A tyrosine sits near the start of a glutamate-rich helix in a conserved domain protein from Ruminococcus. That helix and the loop leading into it form the target site for a nanobody of 118 residues.

Target sequence: MCRKAGIKADRFTAALAKAVRGYEEVPISEIKRRIEAGEFILQGNITDGEVLKRLLSLYGKFTAEGLECQLYAGDEPCEVQYFKNLLESYKETEEWTEYIMDIEARENDEE

Starting nanobody: QGQLVESGGGLVQPGGSLRLSCADAGDSFRFYNTAWYRQAPGKERELVARIAVIGFTRYADFVKGRFTISRDNAKSTLYLQMNSLKPEDTAMYYCARILDLETGSKYWGQGTRVTVSA

Predicted structure:
């Protein structure tokens, strides 16, 4: 099981820096340094659904800008669909807990 | 995306057991939710069981505790343990890699036949 999720990109742009700074208070020069060093631009715990949402959002913005970027599970390159599947799994865990507490009150037909 | 190859089907008496396997030849197996479906002659293909990337399982109502889905990411293999088999379980069994959660798009194996008869 991978512990950290992250994203890398092949080059720095102002749009990339703006997008990252929407999620993390970090100097623009540090973002540029991370990219040029081949380090993760943003990362966090892979079990944290908010981290996954941020990484997916950045991936979408970077690819829309024409940047080459790569998502990671730990040190392993991974696919966008993996993060989406993790988020769905985490959502199912929450729904199961809510179901036990409120058996007849579920309003979502997606089971 | 690698090919999915099912095995383990065959002829079995009512009450018997079979273990189906689905080997994923690709290198992305662990990234996808996977499922077993079945299709009896003249019927629509139907979900039997589904297992998510973090291991949560779901079963069709007709399974009633008789089948167990599992996966081994190290071997890139999906399994279906089928116990207490009944004639109505006779069908082609397909493994599926679920490609897109929103559209339901799937990649299918070729299938393995299960026949349950006296």

All structures and binding effects here come from computer modelling rather than measurement. Numbering runs sequentially along each chain and follows no antibody scheme.

At the start, the binder's CDR1 lies over the target from Glu76 to Asn85, including that tyrosine, Tyr82. CDR2 follows the helix to target Thr93, and CDR3 reaches target Glu88. Each variant edits the binder and is compared with the working design, the best so far.

## Phenylalanine at 99

Q: Is p.Leu99Phe expected to let the binder engage the target more strongly?

A: No, far less strongly. Leu99 in CDR3 only grazes target Gln81, yet with phenylalanine the model finds no reliable placement for the binder. The ring may disturb CDR3, but there are no contacts to confirm that.

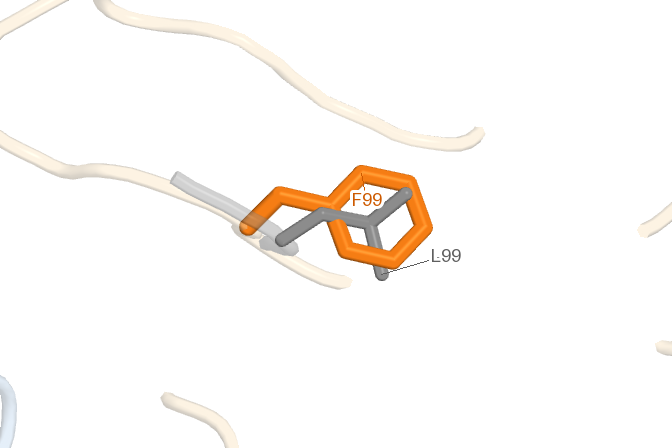
The p.Leu99Phe site, with the old side chain gray and the new one orange; target residues, blue in close-ups, are too distant to appear here. Each close-up shows one of several predicted models, with close polar atoms joined by dashes; some don't hold up in repeat predictions, and the text doesn't count them.

## Leucine at 31

Q: Where does p.Phe31Leu belong: stronger binder, weaker binder, or no change?

A: A much weaker binder, by prediction. Phe31 in CDR1 rests against target Glu76, Cys78, Glu79 and Tyr82, while its backbone hydrogen-bonds to Asn85. Leucine yields no trustworthy complex, suggesting that hydrophobicity alone cannot replace the broad, flat ring.

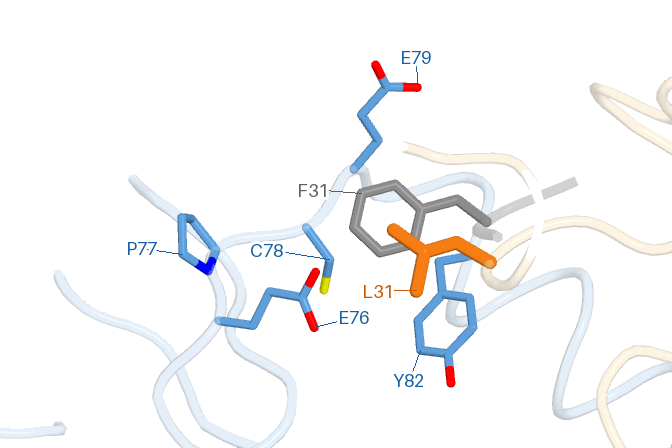
The p.Phe31Leu edit beside target Glu76, Pro77, Cys78, Glu79 and Tyr82.

## Methionine at 34

Q: Is the p.Thr34Met variant predicted to be the better binder?

A: Yes, predicted better, and Met34 enters the working design. Neither side chain at this CDR1 position keeps a contact with the target, so contacts do not explain the gain. Methionine might support the loop from within the nanobody.

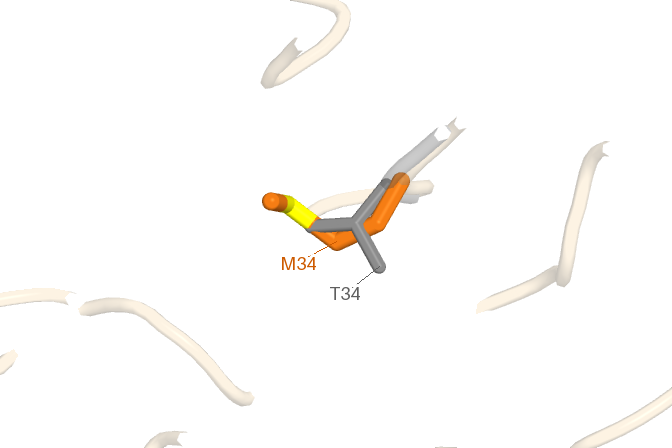
The p.Thr34Met site, with no target residue near enough to draw.

## Asparagine at 56

Q: Following p.Phe56Asn, how does the binder compare with the working design?

A: It is predicted to bind better, and the edit is kept. Phe56 in CDR2 leans on target Thr93, whereas Asn56 hydrogen-bonds to target Glu92. A small amide plausibly suits this polar stretch of helix better than a large hydrophobic ring.

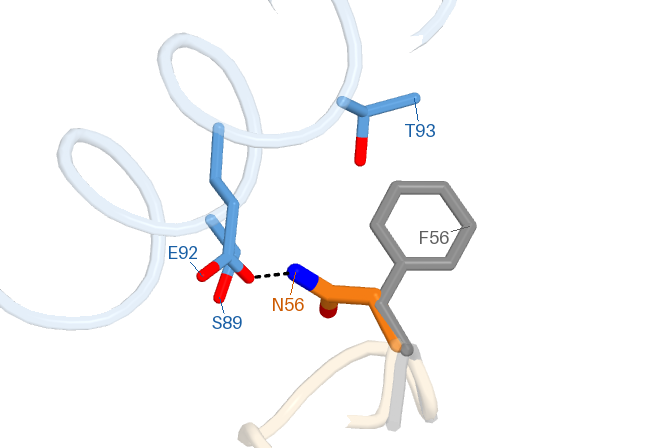
The p.Phe56Asn edit beside target Ser89, Glu92 and Thr93.

## Glutamine at 99

Q: Does p.Leu99Gln make a better, worse or equivalent binder?

A: Equivalent in the model, so Leu99 stays. Glutamine, like leucine, merely brushes target Gln81. Polarity seems to matter little here, and both flexible side chains may fit where the rigid phenylalanine ring does not.

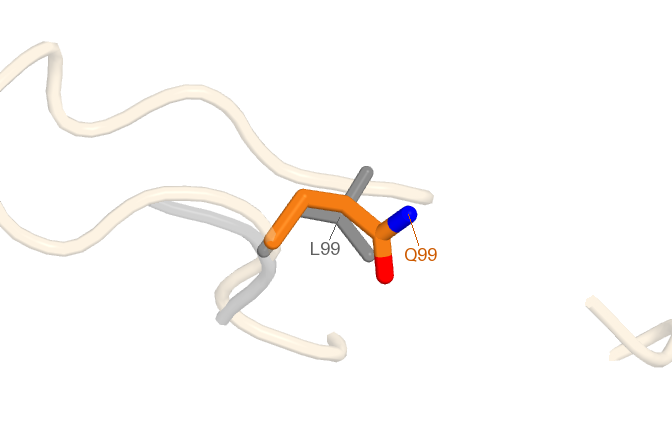
The p.Leu99Gln site, with no target residue within drawing range.

## Phenylalanine at 101

Q: Will p.Leu101Phe strengthen the binder's predicted hold on the target?

A: No, it holds about as strongly, and Leu101 remains. In the working design this CDR3 leucine lies against target Asn85 and Glu88. Phenylalanine keeps Glu88 and exchanges Asn85 for Lys84, apparently an even trade.

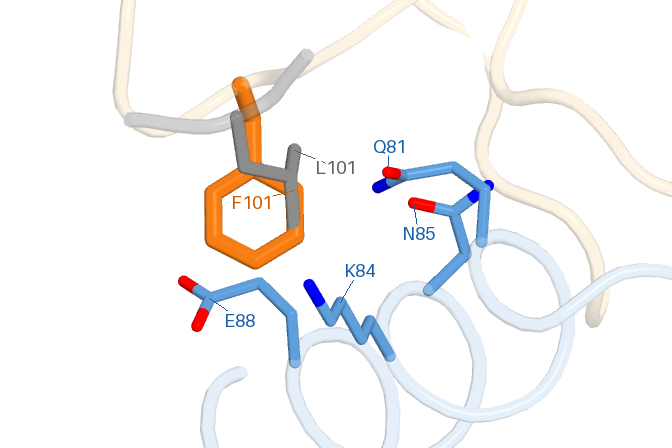
The p.Leu101Phe edit beside target Gln81, Lys84, Asn85 and Glu88.

## Valine at 101

Q: Which bin takes p.Leu101Val: stronger, weaker, or no change?

A: No change in computed binding, and the edit is set aside. The shorter valine still meets target Glu88 but no longer reaches Asn85, which suggests that leucine's contact with Asn85 contributes little.

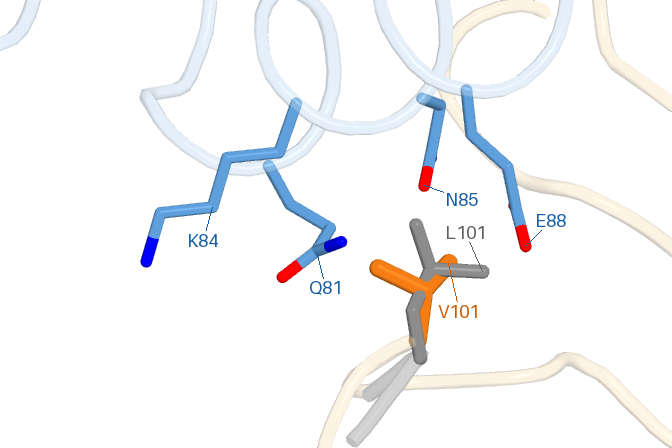
The p.Leu101Val edit with target Gln81, Lys84, Asn85 and Glu88.

## Asparagine at 52

Q: Does the prediction make p.Ala52Asn the better binder?

A: Yes, and Asn52 joins Met34 and Asn56 in the working design. Ala52 in CDR2 hardly reaches target Ser89, while asparagine forms a hydrogen bond with it. Binder Asn56 also moves its hydrogen bond from target Glu92 to Thr93. The gain may come from giving Ser89 a polar partner, from a more comfortable loop shape, or both.

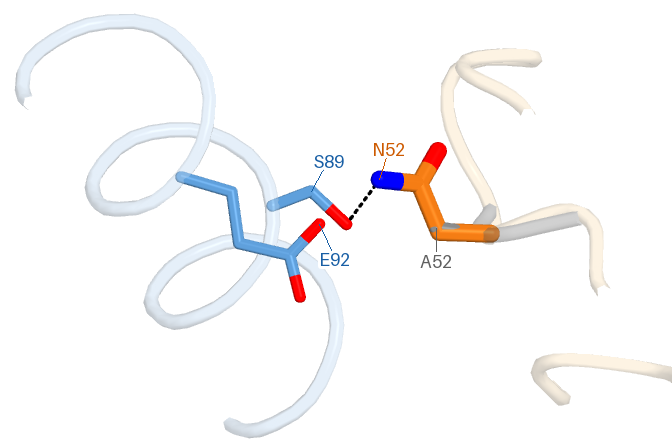
The p.Ala52Asn edit beside target Ser89 and Glu92.

## Tyrosine at 101

Q: After p.Leu101Tyr, how does binding compare with that of the working design?

A: It is predicted to be comparable, so leucine is retained. Tyrosine rests on target Glu88, gives up Asn85 and gains no hydrogen bond to the target through its hydroxyl. All four side chains tried here touch Glu88, and their size appears unimportant.

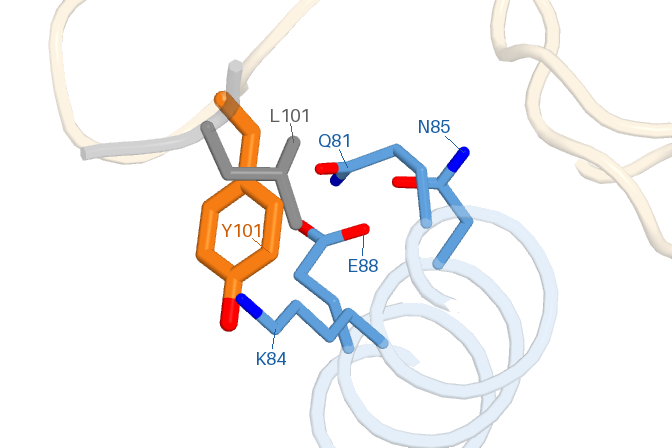
The p.Leu101Tyr edit near target Gln81, Lys84, Asn85 and Glu88.

## Glutamine at 31

Q: How should we rate p.Phe31Gln: better, worse or equivalent?

A: A worse binder in the model, so Phe31 stays. Glutamine preserves the contacts with target Cys78, Tyr82 and Asn85 and hydrogen-bonds to the backbone of Glu79, but the ring's packing against Glu76 and Glu79 disappears.

Its neighbours suffer too. Binder Ser28 loses its hydrogen bond to target Glu79, and binder Tyr32 stops packing there. Binder Arg30 no longer lies against target Glu76 and comes near the similarly charged target Arg3. One new hydrogen bond evidently cannot repay these losses.

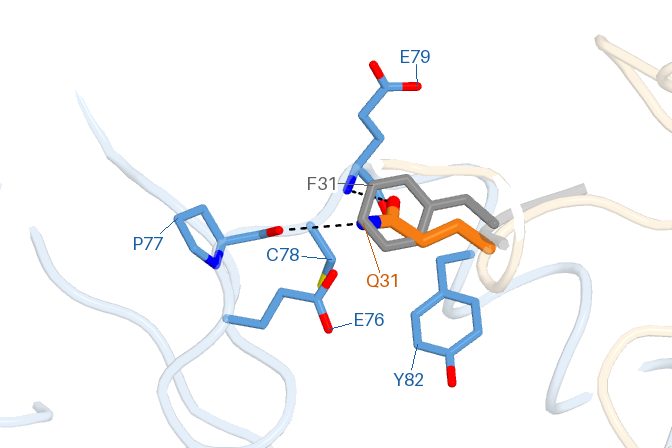
The p.Phe31Gln edit with target Glu76 through Glu79 and Tyr82.

## Alanine at 33

Q: Should we expect p.Asn33Ala to make the binder engage more strongly?

A: No, the prediction is weaker binding, and Asn33 is retained. This CDR1 asparagine fits against target Asn85, which alanine scarcely reaches. Trimming the side chain to a methyl group probably leaves a gap in the middle of the interface.

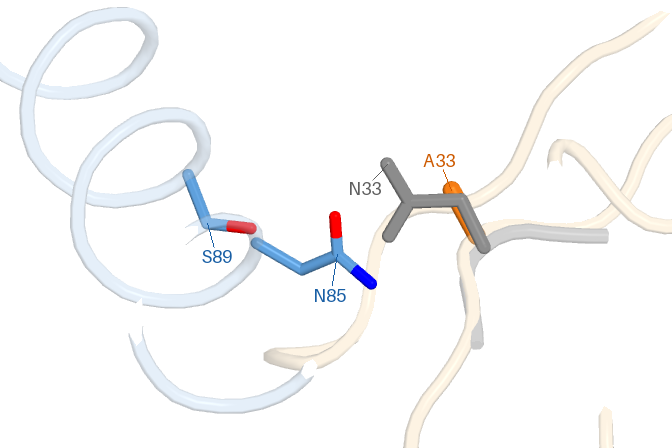
The p.Asn33Ala edit beside target Asn85 and Ser89.

## Proline at 54

Q: Does p.Ile54Pro sort as a stronger binder, a weaker binder, or no change?

A: A far weaker predicted binder, and the edit is dropped. Ile54 in CDR2 covers target Ser89 and Tyr90, whereas proline meets Leu86 and Ser89. The binder shifts on the target, and its Asn52 and Asn56 lose their hydrogen bonds to Ser89 and Thr93. Proline restricts the backbone and lacks an amide hydrogen, so it may distort the loop as well as surrender Tyr90.

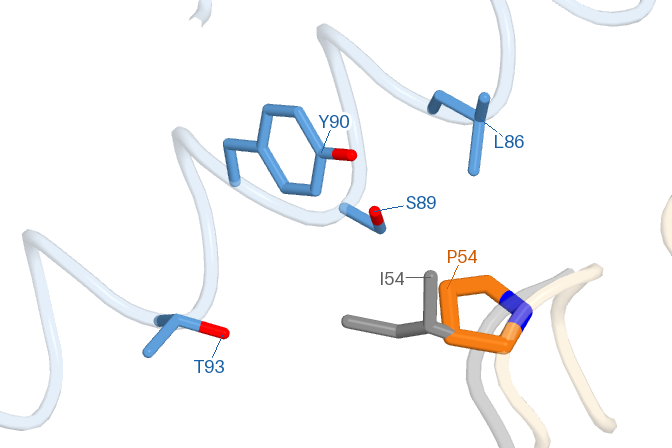
The p.Ile54Pro edit beside target Leu86, Ser89, Tyr90 and Thr93.

## Glycine at 52

Q: Is p.Asn52Gly predicted to give the better binder here?

A: No, predicted comparable, and Asn52 stays. Glycine loses the hydrogen bond to target Ser89, but binder Asn56 now settles against that serine and hydrogen-bonds to both it and Glu92. In CDR1, Ser28 loses its bond to target Glu79, while Arg30 and Phe31 lose packing against target Glu76 and Glu79, respectively. The neighbouring asparagine seems to compensate, perhaps helped by glycine's flexibility.

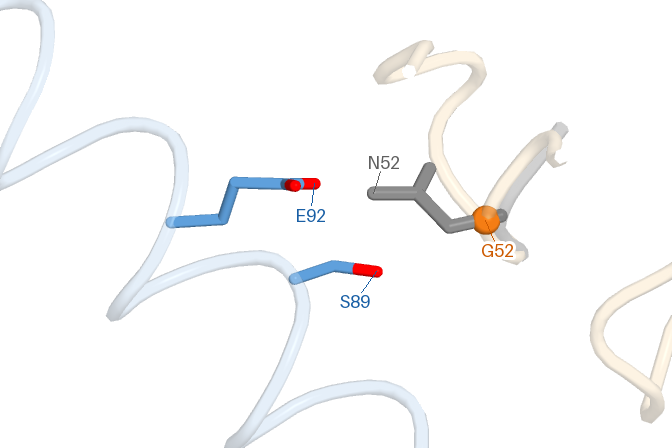
The p.Asn52Gly edit with target Ser89 and Glu92.

## Leucine at 31 in a new background

Q: With Met34, Asn52 and Asn56 in place, how does p.Phe31Leu compare with the working design?

A: Its modelled binding is far worse, so phenylalanine remains. This time there is a complex to inspect. Leucine keeps target Tyr82 and the backbone bond to Asn85, but lets go of Glu76, Cys78 and Glu79. Binder Ser28, Arg30 and Tyr32 also lose contacts with that target loop, suggesting that the ring helps seat its CDR1 neighbours.

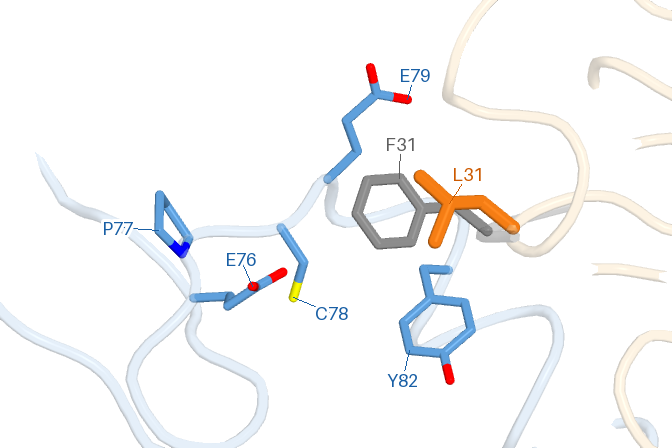
The p.Phe31Leu edit near target Glu76 through Glu79 and Tyr82.

## Aspartate at 52

Q: Is p.Asn52Asp a better binder, a worse one, or equivalent?

A: Equivalent by prediction, and the working design is unchanged. Aspartate has nearly the shape of asparagine and keeps the hydrogen bond to target Ser89. It also brings a negative charge near target Glu92, at no evident net cost.

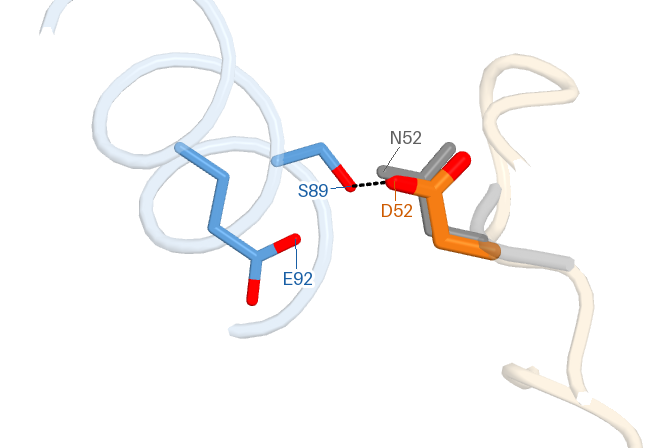
The p.Asn52Asp edit near target Ser89 and Glu92.

## Asparagine at 31

Q: Will p.Phe31Asn let the modelled binder engage the target more strongly?

A: No, much less strongly, and Phe31 is kept. Like leucine, asparagine retains only target Tyr82 and the backbone bond to Asn85, with the same losses at binder Ser28, Arg30 and Tyr32. Reach may explain the pattern: the longer glutamine still touches the target loop and suffers less than either shorter residue.

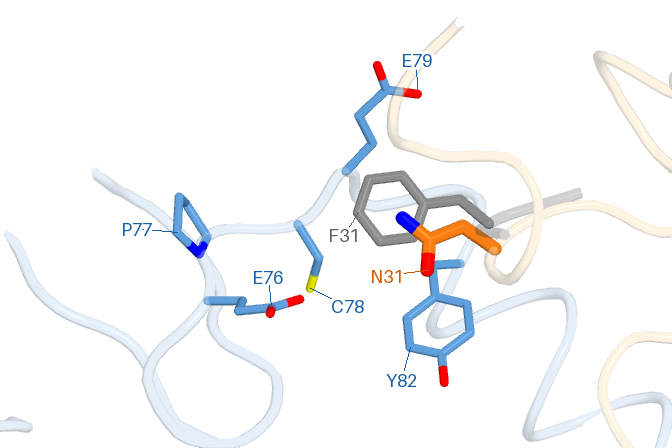
The p.Phe31Asn edit beside target Glu76 through Glu79 and Tyr82.

## Tyrosine at 52

Q: Where would you place p.Asn52Tyr: stronger, weaker, or no change?

A: Far weaker in predicted binding, so Asn52 remains. Tyrosine spreads over target Glu88, Ser89 and Glu92 but forfeits the hydrogen bond to Ser89. Across the site, target Glu79 loses its hydrogen bonds with binder Ser28 and Tyr32 and its packing with Phe31. The bulky ring may wedge the binder out of position.

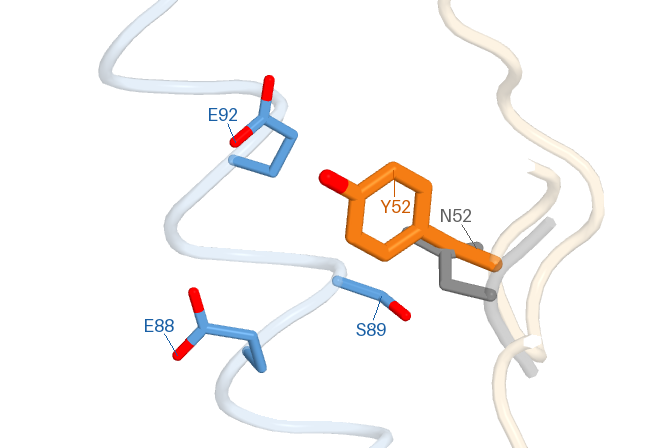
The p.Asn52Tyr edit beside target Glu88, Ser89 and Glu92.

## Tyrosine at 100

Q: What is the verdict on p.Asp100Tyr: better, worse or equivalent?

A: Computed binding is equivalent, and Asp100 stays. Either residue at this CDR3 position only skims target Gln81, which probably explains why a large change in size and charge matters so little.

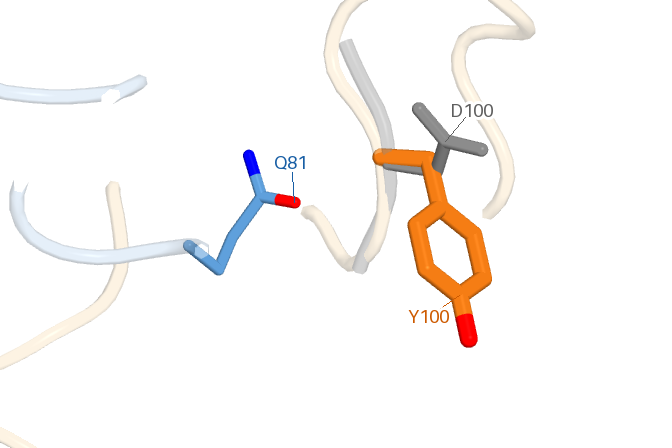
The p.Asp100Tyr edit beside target Gln81.

## What this target wants

The best design overall carries p.Thr34Met, p.Ala52Asn and p.Phe56Asn. It is predicted to bind far better than the start, with moderate confidence in the modelled interface.

Final nanobody: QGQLVESGGGLVQPGGSLRLSCADAGDSFRFYNMAWYRQAPGKERELVARINVIGNTRYADFVKGRFTISRDNAKSTLYLQMNSLKPEDTAMYYCARILDLETGSKYWGQGTRVTVSA

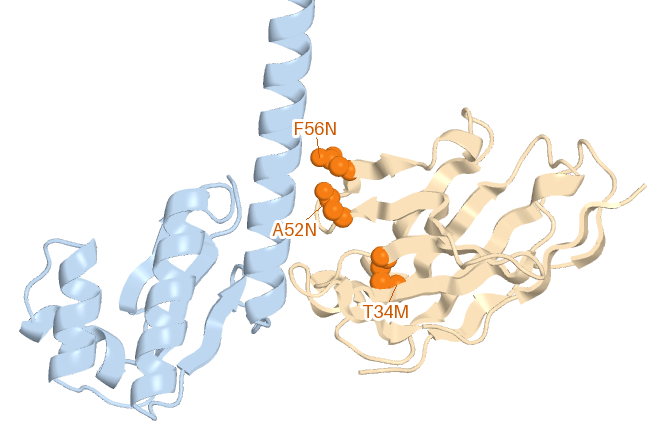
The whole final complex, with the target pale blue, the binder pale orange and the side chains that differ from the start as orange spheres.

At the target's loop and Tyr82, the predictions favor phenylalanine at binder position 31 over every replacement tried. Around it, binder Ser28 and Tyr32 hydrogen-bond to target Glu79, and binder Arg30 forms a salt bridge with Glu76. Binder position 33 does better with asparagine's reach to target Asn85 than with alanine.

Along the helix, the favored design combines hydrophobic packing with compact polar side chains. Binder Val53 and Ile54 cover the target surface from Tyr82 to Tyr90, binder Arg50 pairs with Glu92, and binder Asn52 and Asn56 hydrogen-bond to Ser89 and Thr93. Aspartate or glycine serves comparably at 52. Methionine is preferred to threonine at 34 despite having no steady target contact, while 100 and 101 tolerate the replacements tried without gaining from them.

The predictions argue against shrinking the binder's side chains at 31 or 33, placing proline at 54, or putting bulky aromatic rings at 52, 56 or 99.